# Side-chain swaps in a minibinder against an RNase III domain-containing protein

The target is an RNase III domain-containing protein from Verrucomicrobiota.

Target sequence: MEEQEKRTKAWVGDAVLALFAREWILRQTDIPLGERATIFKAMTCNQFLSSFGQPTQVEADIGIVYEREGLEAAFAYMEERLLPVFKKQRRNARQQGGWRKRASRL

Starting binder sequence: SDERARASVGLITLYAEVRYLMKRDGESARRKLREFRAAIDEVERSGSLSAAHIREARARADRAEAELDRRAS

Predicted complex (target, then binder):
């Protein structure tokens, strides 16, 4: 894929990913209003995306699915491939925080 | 192309705004939904996106309107 075309697809993919993250956050009953911006950033940042490859390429792949198959297909793609990893990392981070707190008391 | 990408991002952004406003203010959501539908019509007229994309976008607009109607009743 040419670099210019990849960047254009990533621009589209960035918008699709942002919408996906917002919609997912709004469906969650356990995310307080004050934490929504933090969770949104965590779902869309390069640190998270790098779990799957080069961040620009990850976004380009999402944009390609969107342009070929539409928004619902792009959502299904992210639900299947990105979301489980995000949920696991979030669970691990919350457990690590709790574990560290208990360990420091010993 | 740049035109297709611009059309895609524009429709995605407008839809995201509709969804955001639906949670806060139904009147504002309806105004934004009219803007979203107008943008869909413009993209269709320009041929920037496929007919399948246009049908999907309209289906999303229709579902959003139905949801707003349910909340008002």
């Amino acid at each position: 894929m040419e670099e210019q075309e990849k960047r254009t697809k990533a621009w589209v993919g960035d918008a699709v990913l942002a919408l996906f993250a917002r919609e997912w956050i709004l469906r969650q009953t356990d995310i307080p209003l004050g934490e929504r911006a933090t969770i949104f950033k965590a779902m869309t940042c390069n640190q998270f995306l790098s779990s799957f490859g080069q961040p620009t390429q990850v976004e380009a792949d999402i944009g390609i699915v969107y342009e070929r198959e539409g928004l619902e297909a792009a959502f299904a793609y992210m639900e299947e491939r990105l979301l489980p990893v995000f949920k696991k990392q979030r669970r691990n981070a919350r457990q690590q925080g709790g574990w560290r707190k208990r360990a420091s008391r010993l | 192309s740049d035109e297709r990408a611009r059309a895609s991002v524009g429709l995605i952004t407008l839809y995201a705004e509709v969804r955001y406003l639906m949670k806060r203010d139904g009147e504002s959501a309806r105004r934004k939904l009219r803007e979203f539908r107008a943008a869909i019509d413009e993209v269709e007229r320009s041929g920037s996106l496929s007919a399948a994309h246009i049908r999907e976008a309209r289906a999303r607009a229709d579902r959003a309107e139905a949801e707003l109607d349910r909340r008002a009743s």

Every structure and outcome here is computed rather than measured, with each effect judged by scoring a predicted interface.

## 1. Arginine 19 to asparagine

Binder Arg19, on helix 1, forms a salt bridge with target Glu23. What happens when a shorter, neutral asparagine takes its place?

Result: The swap is predicted to be harmless but no real help, so the parent sequence, the best so far, stays unchanged. Asn19 hydrogen-bonds to the same glutamate, suggesting that a positive charge is dispensable here.

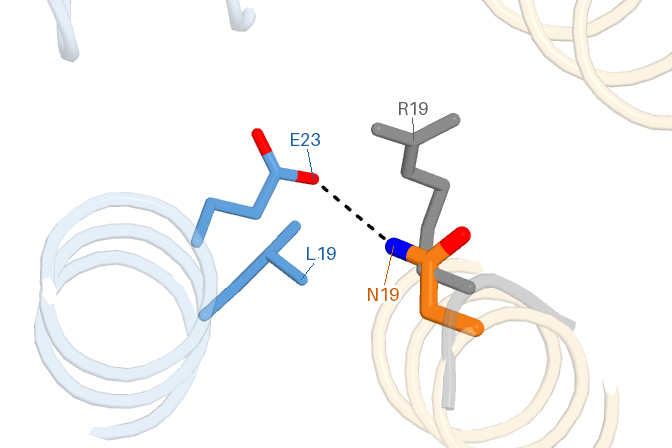
Arginine 19 (gray) to asparagine (orange), with target Leu19 and Glu23 in blue. In every panel, a dashed line is a polar contact in that particular model; the text follows the consensus of the predictions, so the two can differ.

## 2. Alanine 57 to methionine

Binder Ala57, on helix 3, has no consistent contact with the target. Does a long, nonpolar methionine make a difference?

Result: This design is expected to be a much stronger binder and becomes the parent sequence. Met57 only grazes target Tyr66 and Leu71, but elsewhere binder Arg6 meets target Trp11, binder Ser8 hydrogen-bonds to target Tyr66, and binder Arg60 pairs with target Glu72. The methionine may help seat both helices.

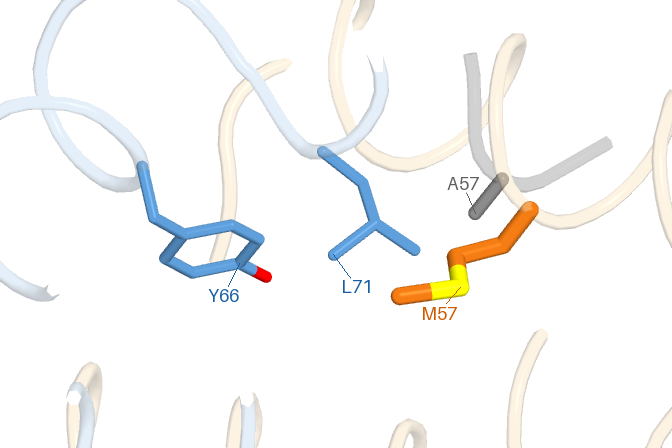
Alanine 57 to methionine, with target Tyr66 and Leu71.

## 3. Alanine 52 to leucine

Binder Ala52, earlier in helix 3, also lacks a regular partner on the target. How does leucine fare there?

Result: It is far superior by the score, and Leu52 joins Met57 in the parent sequence. The leucine rests against target Glu69, while binder Arg60 replaces binder Arg19 in the salt bridge to target Glu23, and binder Ile12 leaves target Tyr66. Leucine plausibly covers the glutamate's nonpolar stem, which alanine is too short to reach.

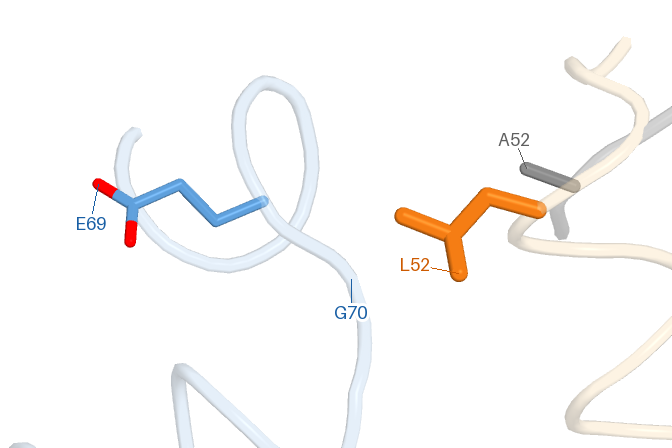
Alanine 52 to leucine, with target Glu69 and Gly70.

## 4. Serine 8 to tyrosine

On helix 1, binder Ser8 lies against target Tyr66 and hydrogen-bonds to it. What if its hydroxyl sits on an aromatic ring instead?

Result: The calculation strongly disfavors tyrosine and yields no reliable placement of the binder. There are no new contacts to interpret, though the ring may be too large for the space serine occupies.

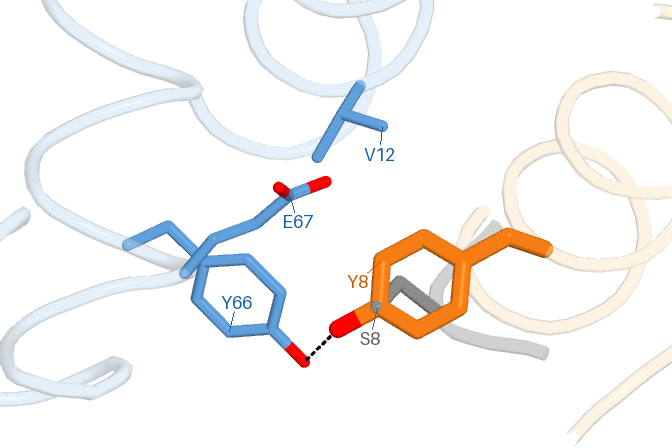
Serine 8 to tyrosine, with target Val12, Tyr66 and Glu67.

## 5. Serine 28 to arginine

Binder Ser28, on helix 2, makes no lasting contact with the target. What does a long, positively charged arginine do here?

Result: The design is about level by the score, and the swap is not kept. Binder Lys23 now touches target Leu26, but Arg28 finds no partner, probably because it lies outside the interface.

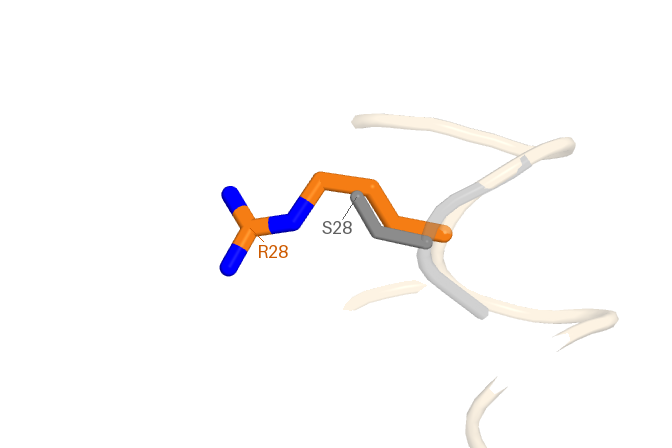
Serine 28 to arginine, with no target residue near enough to draw.

## 6. Leucine 52 to arginine

Binder Leu52 leans on the negatively charged target Glu69. How does a positive side chain compare?

Result: A weaker binder is expected, so leucine stays. Arg52 still lies against that glutamate and hydrogen-bonds to its backbone, but forms no salt bridge; binder Tyr15 also gains a hydrogen bond to target Glu23. These contacts do not explain the decline, although a compact nonpolar group may simply fit better.

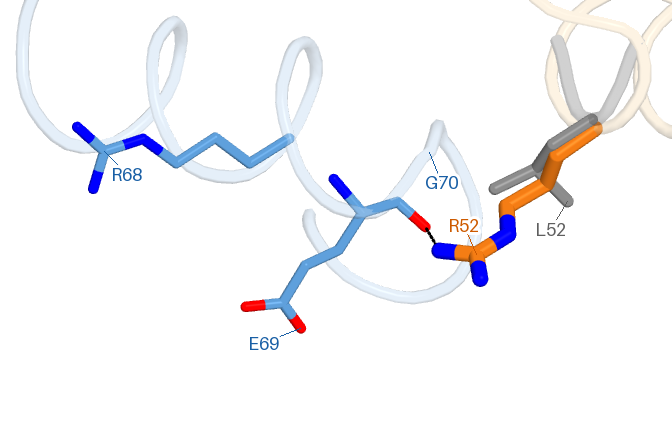
Leucine 52 to arginine, with target Arg68, Glu69 and Gly70.

## 7. Serine 8 to leucine

Binder Ser8 offers target Tyr66 a small side chain and a hydrogen bond. What comes of exchanging these for leucine's nonpolar surface?

Result: The swap is predicted to be very harmful. Leu8 touches target Val12, Tyr66 and Glu67, but the hydrogen bond is gone and, among other shifts, binder His53 loses target Gly70. Together with the tyrosine design, this suggests that the site suits a small polar residue.

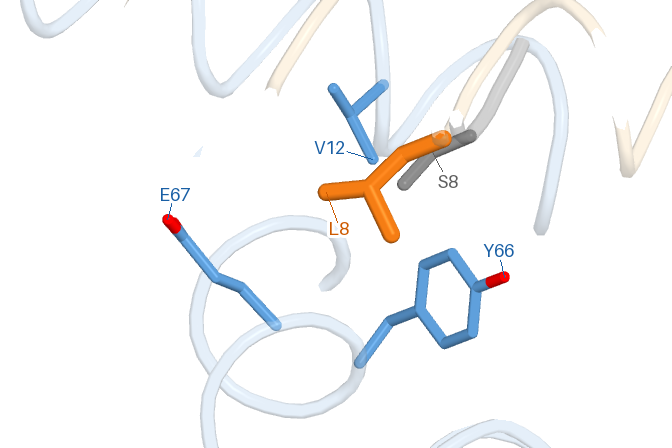
Serine 8 to leucine, with target Val12, Tyr66 and Glu67.

## 8. Tyrosine 15 to arginine

Binder Tyr15, on helix 1, rests on target Leu19, with target Glu23 nearby. Which suits this spot, the ring or a positive charge?

Result: Arginine is far inferior by the score. It forms a salt bridge with target Glu23 but abandons target Leu19, and binder Arg4 loses its bridge to target Glu67. The new charge pair probably cannot repay the loss of nonpolar packing.

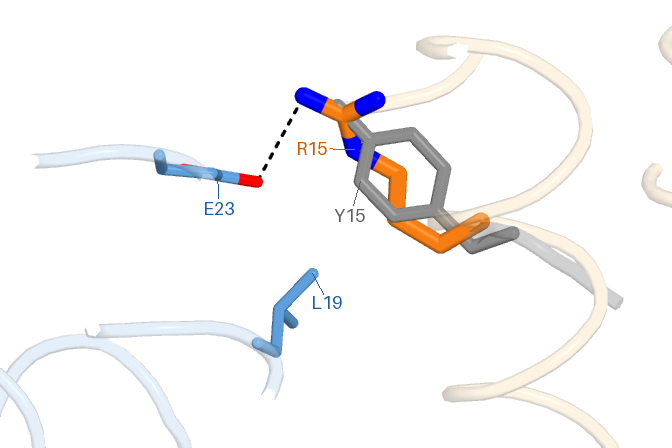
Tyrosine 15 to arginine, with target Leu19 and Glu23.

## 9. Isoleucine 12 to glutamate

Binder Ile12, midway along helix 1, sits against target Ala15 and Leu19. How does this patch respond to an acidic side chain?

Result: The design is expected to be a much weaker binder, and its position on the target is uncertain. A likely reason is the cost of stripping water from a charged group among nonpolar neighbors.

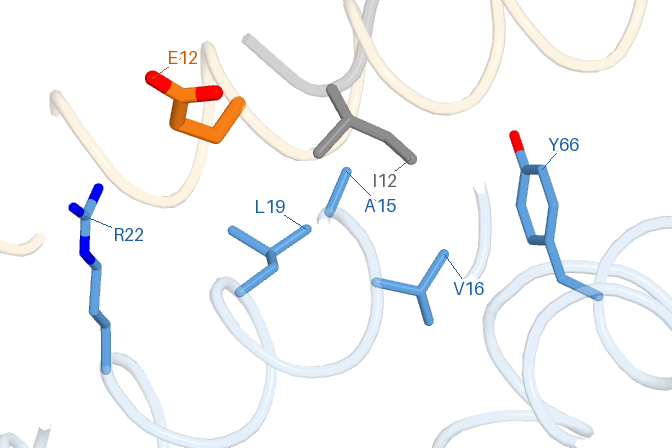
Isoleucine 12 to glutamate, with target Ala15, Val16, Leu19, Arg22 and Tyr66.

## 10. Glutamate 56 to lysine

Binder Glu56, on helix 3, contacts target Gly70 and Leu71 and hydrogen-bonds to the backbone of target Leu71 and Glu72. With that acidic neighbor so close, what does reversing the charge do?

Result: Lysine is heavily disfavored by the calculation, and no dependable complex emerges. The binder's glutamate probably caps the start of a target helix by accepting hydrogen bonds from exposed backbone NH groups, which lysine's side chain cannot do.

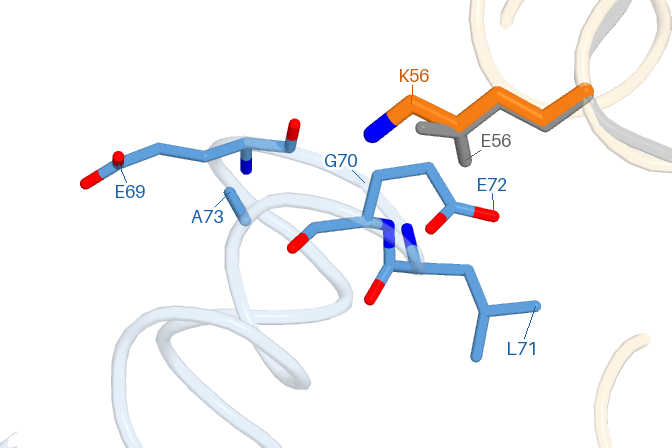
Glutamate 56 to lysine, laid onto the parent's pose, with target Glu69 through Ala73.

## 11. Alanine 5 to arginine

Binder Ala5, early in helix 1, touches target Trp11. Arginine can stack on aromatic rings, but is much larger, so how does it fare?

Result: This swap is predicted to be severely harmful, leaving the binder without a well-defined placement. Alanine's methyl group may allow a close approach to the tryptophan that arginine obstructs.

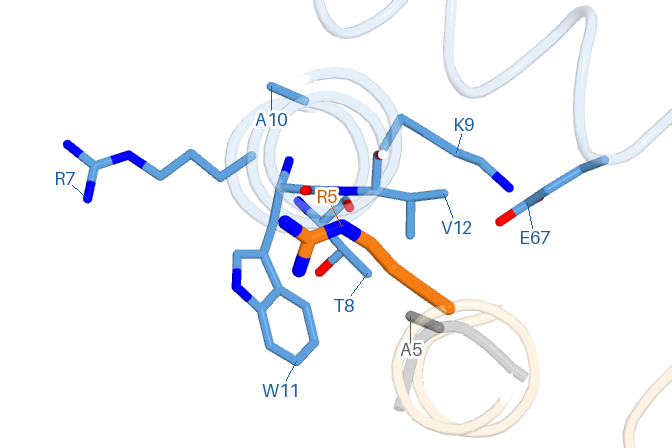
Alanine 5 to arginine, laid onto the parent's pose, with target residues including Thr8, Trp11 and Val12.

## 12. Leucine 52 to proline

Binder Leu52 meets target Glu69 from the early part of helix 3. What follows from using proline, also nonpolar but far more rigid?

Result: By the score, proline is greatly inferior. It makes no steady contact with the target, and target Glu23 switches from binder Arg60 back to binder Arg19. Lost packing probably contributes, and proline may also distort the helix.

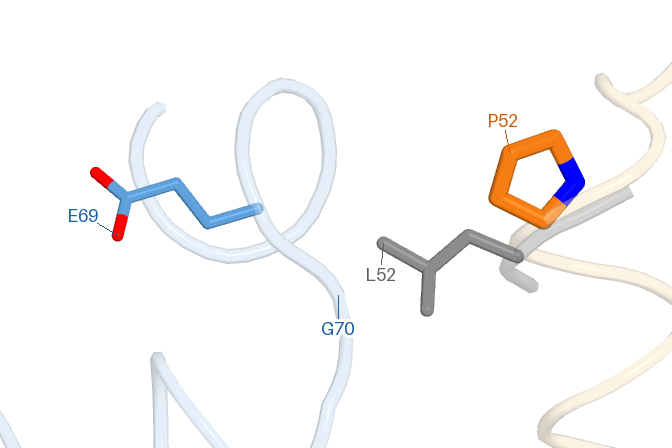
Leucine 52 to proline, with target Glu69 and Gly70.

## 13. Glutamate 56 to aspartate

Binder Glu56 reaches the backbone of target Leu71 and Glu72. Does it matter if the side chain is one carbon shorter?

Result: The calculation has no clear preference, and the parent sequence keeps glutamate. Asp56 preserves those backbone hydrogen bonds while its packing shifts to target Glu72. The carboxylate seems to matter more than the exact length.

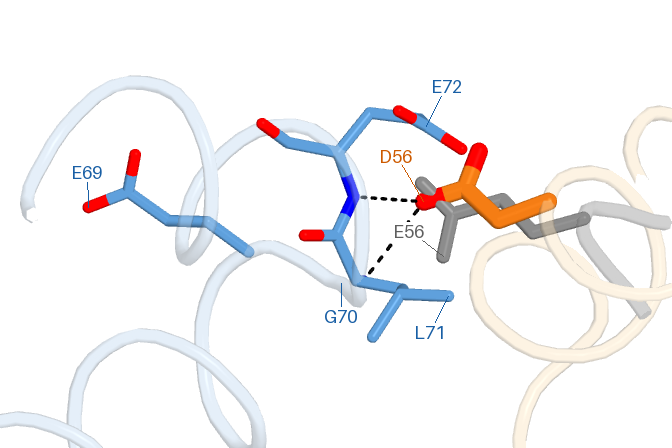
Glutamate 56 to aspartate, with target Glu69, Gly70, Leu71 and Glu72.

## 14. Histidine 53 to phenylalanine

Binder His53, on helix 3, nestles against target Tyr66, Glu67 and Gly70 and hydrogen-bonds to the tyrosine's backbone. What happens with a nonpolar ring in its place?

Result: A far weaker binder is expected, with no trustworthy arrangement of the two chains. Phenylalanine's ring is larger and cannot supply that hydrogen bond, and either difference could be responsible.

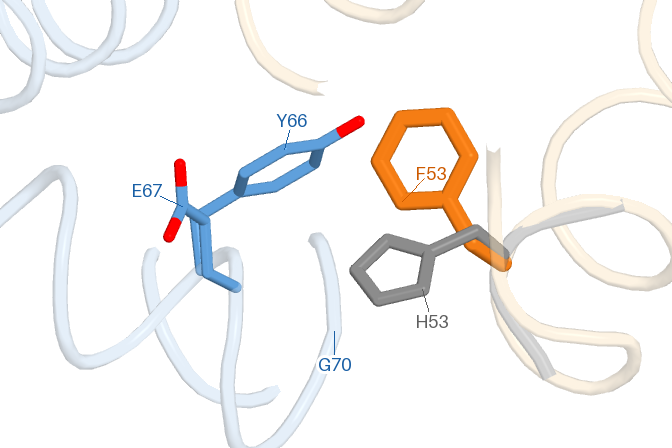
Histidine 53 to phenylalanine, laid onto the parent's pose, with target Tyr66, Glu67 and Gly70.

## 15. Glutamate 56 to serine

Binder Glu56 uses a charged group to hold the backbone of target Leu71 and Glu72. How does a small, neutral hydroxyl compare?

Result: Serine is predicted to be harmful, though less so than lysine. Ser56 hydrogen-bonds to target Glu72 but loses the contacts with target Gly70 and Leu71. All the swaps here fit the idea that a carboxylate caps this helix best.

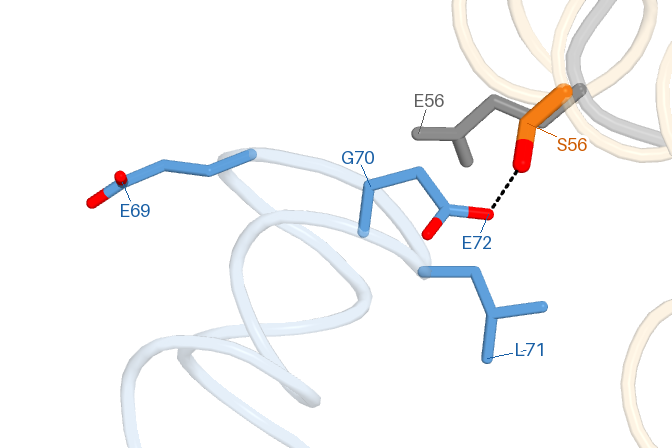
Glutamate 56 to serine, with target Glu69, Gly70, Leu71 and Glu72.

## 16. Arginine 19 to leucine

In the current parent sequence, binder Arg19 no longer pairs with target Glu23 and has no other stable partner. What does leucine do in this setting?

Result: The swap is predicted to be helpful and is carried forward. The new leucine brushes target Leu19, Glu23 and Leu26, while binder Ile12 gains target Val16 and binder Lys23 gains target Leu26. Its own contacts are light, so it may act by extending the nonpolar face of helix 1 and settling its neighbors.

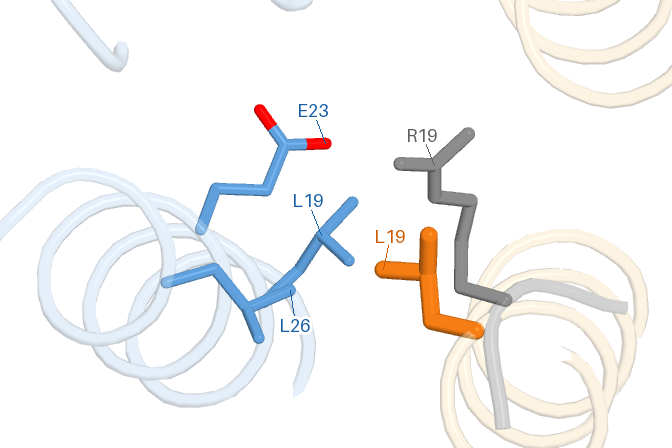
Arginine 19 to leucine, with target Leu19, Glu23 and Leu26.

## What the predictions favor

The best design combines alanine 57 to methionine, alanine 52 to leucine and arginine 19 to leucine. Its interface is confidently modelled, and it is expected to be a much stronger binder than the start.

Final binder sequence: SDERARASVGLITLYAEVLYLMKRDGESARRKLREFRAAIDEVERSGSLSALHIREMRARADRAEAELDRRAS

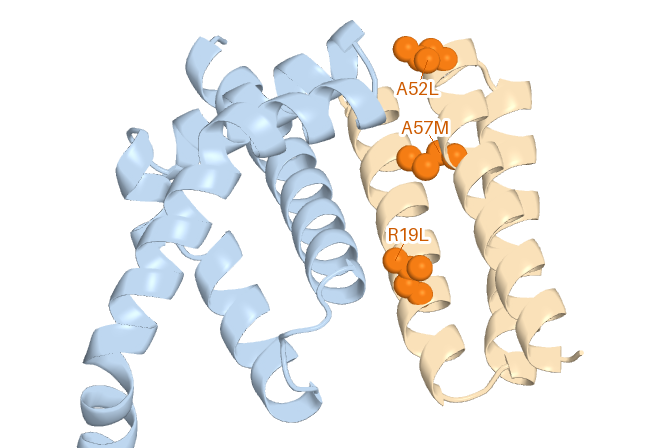
The final complex, with the target pale blue, the binder pale orange and side chains that differ from the start as orange spheres.

On binder helix 1, the predictions favor a largely nonpolar face. Binder Ala5, Val9, Ile12 and Tyr15 cover the target's Trp11, Val12, Ala15, Val16 and Leu19, while the small binder Ser8 hydrogen-bonds to target Tyr66.

On helix 3, they favor side chains that hydrogen-bond to the target's backbone: histidine at 53 for target Tyr66, and glutamate or aspartate at 56 for target Leu71 and Glu72. Binder Arg60 adds salt bridges to target Glu23 and Glu72, though no swap tests it. Around this core, the calculation prefers leucine at binder positions 19 and 52 and methionine at 57, even where direct contact is light.

The predictions argue against bulk at binder positions 5 and 8, charge at 12 and 15, arginine or proline at 52, phenylalanine at 53, and loss of the carboxylate at 56. Although the site is rich in glutamates, no swap to a positive residue is favored over the packing and hydrogen bonds already in place.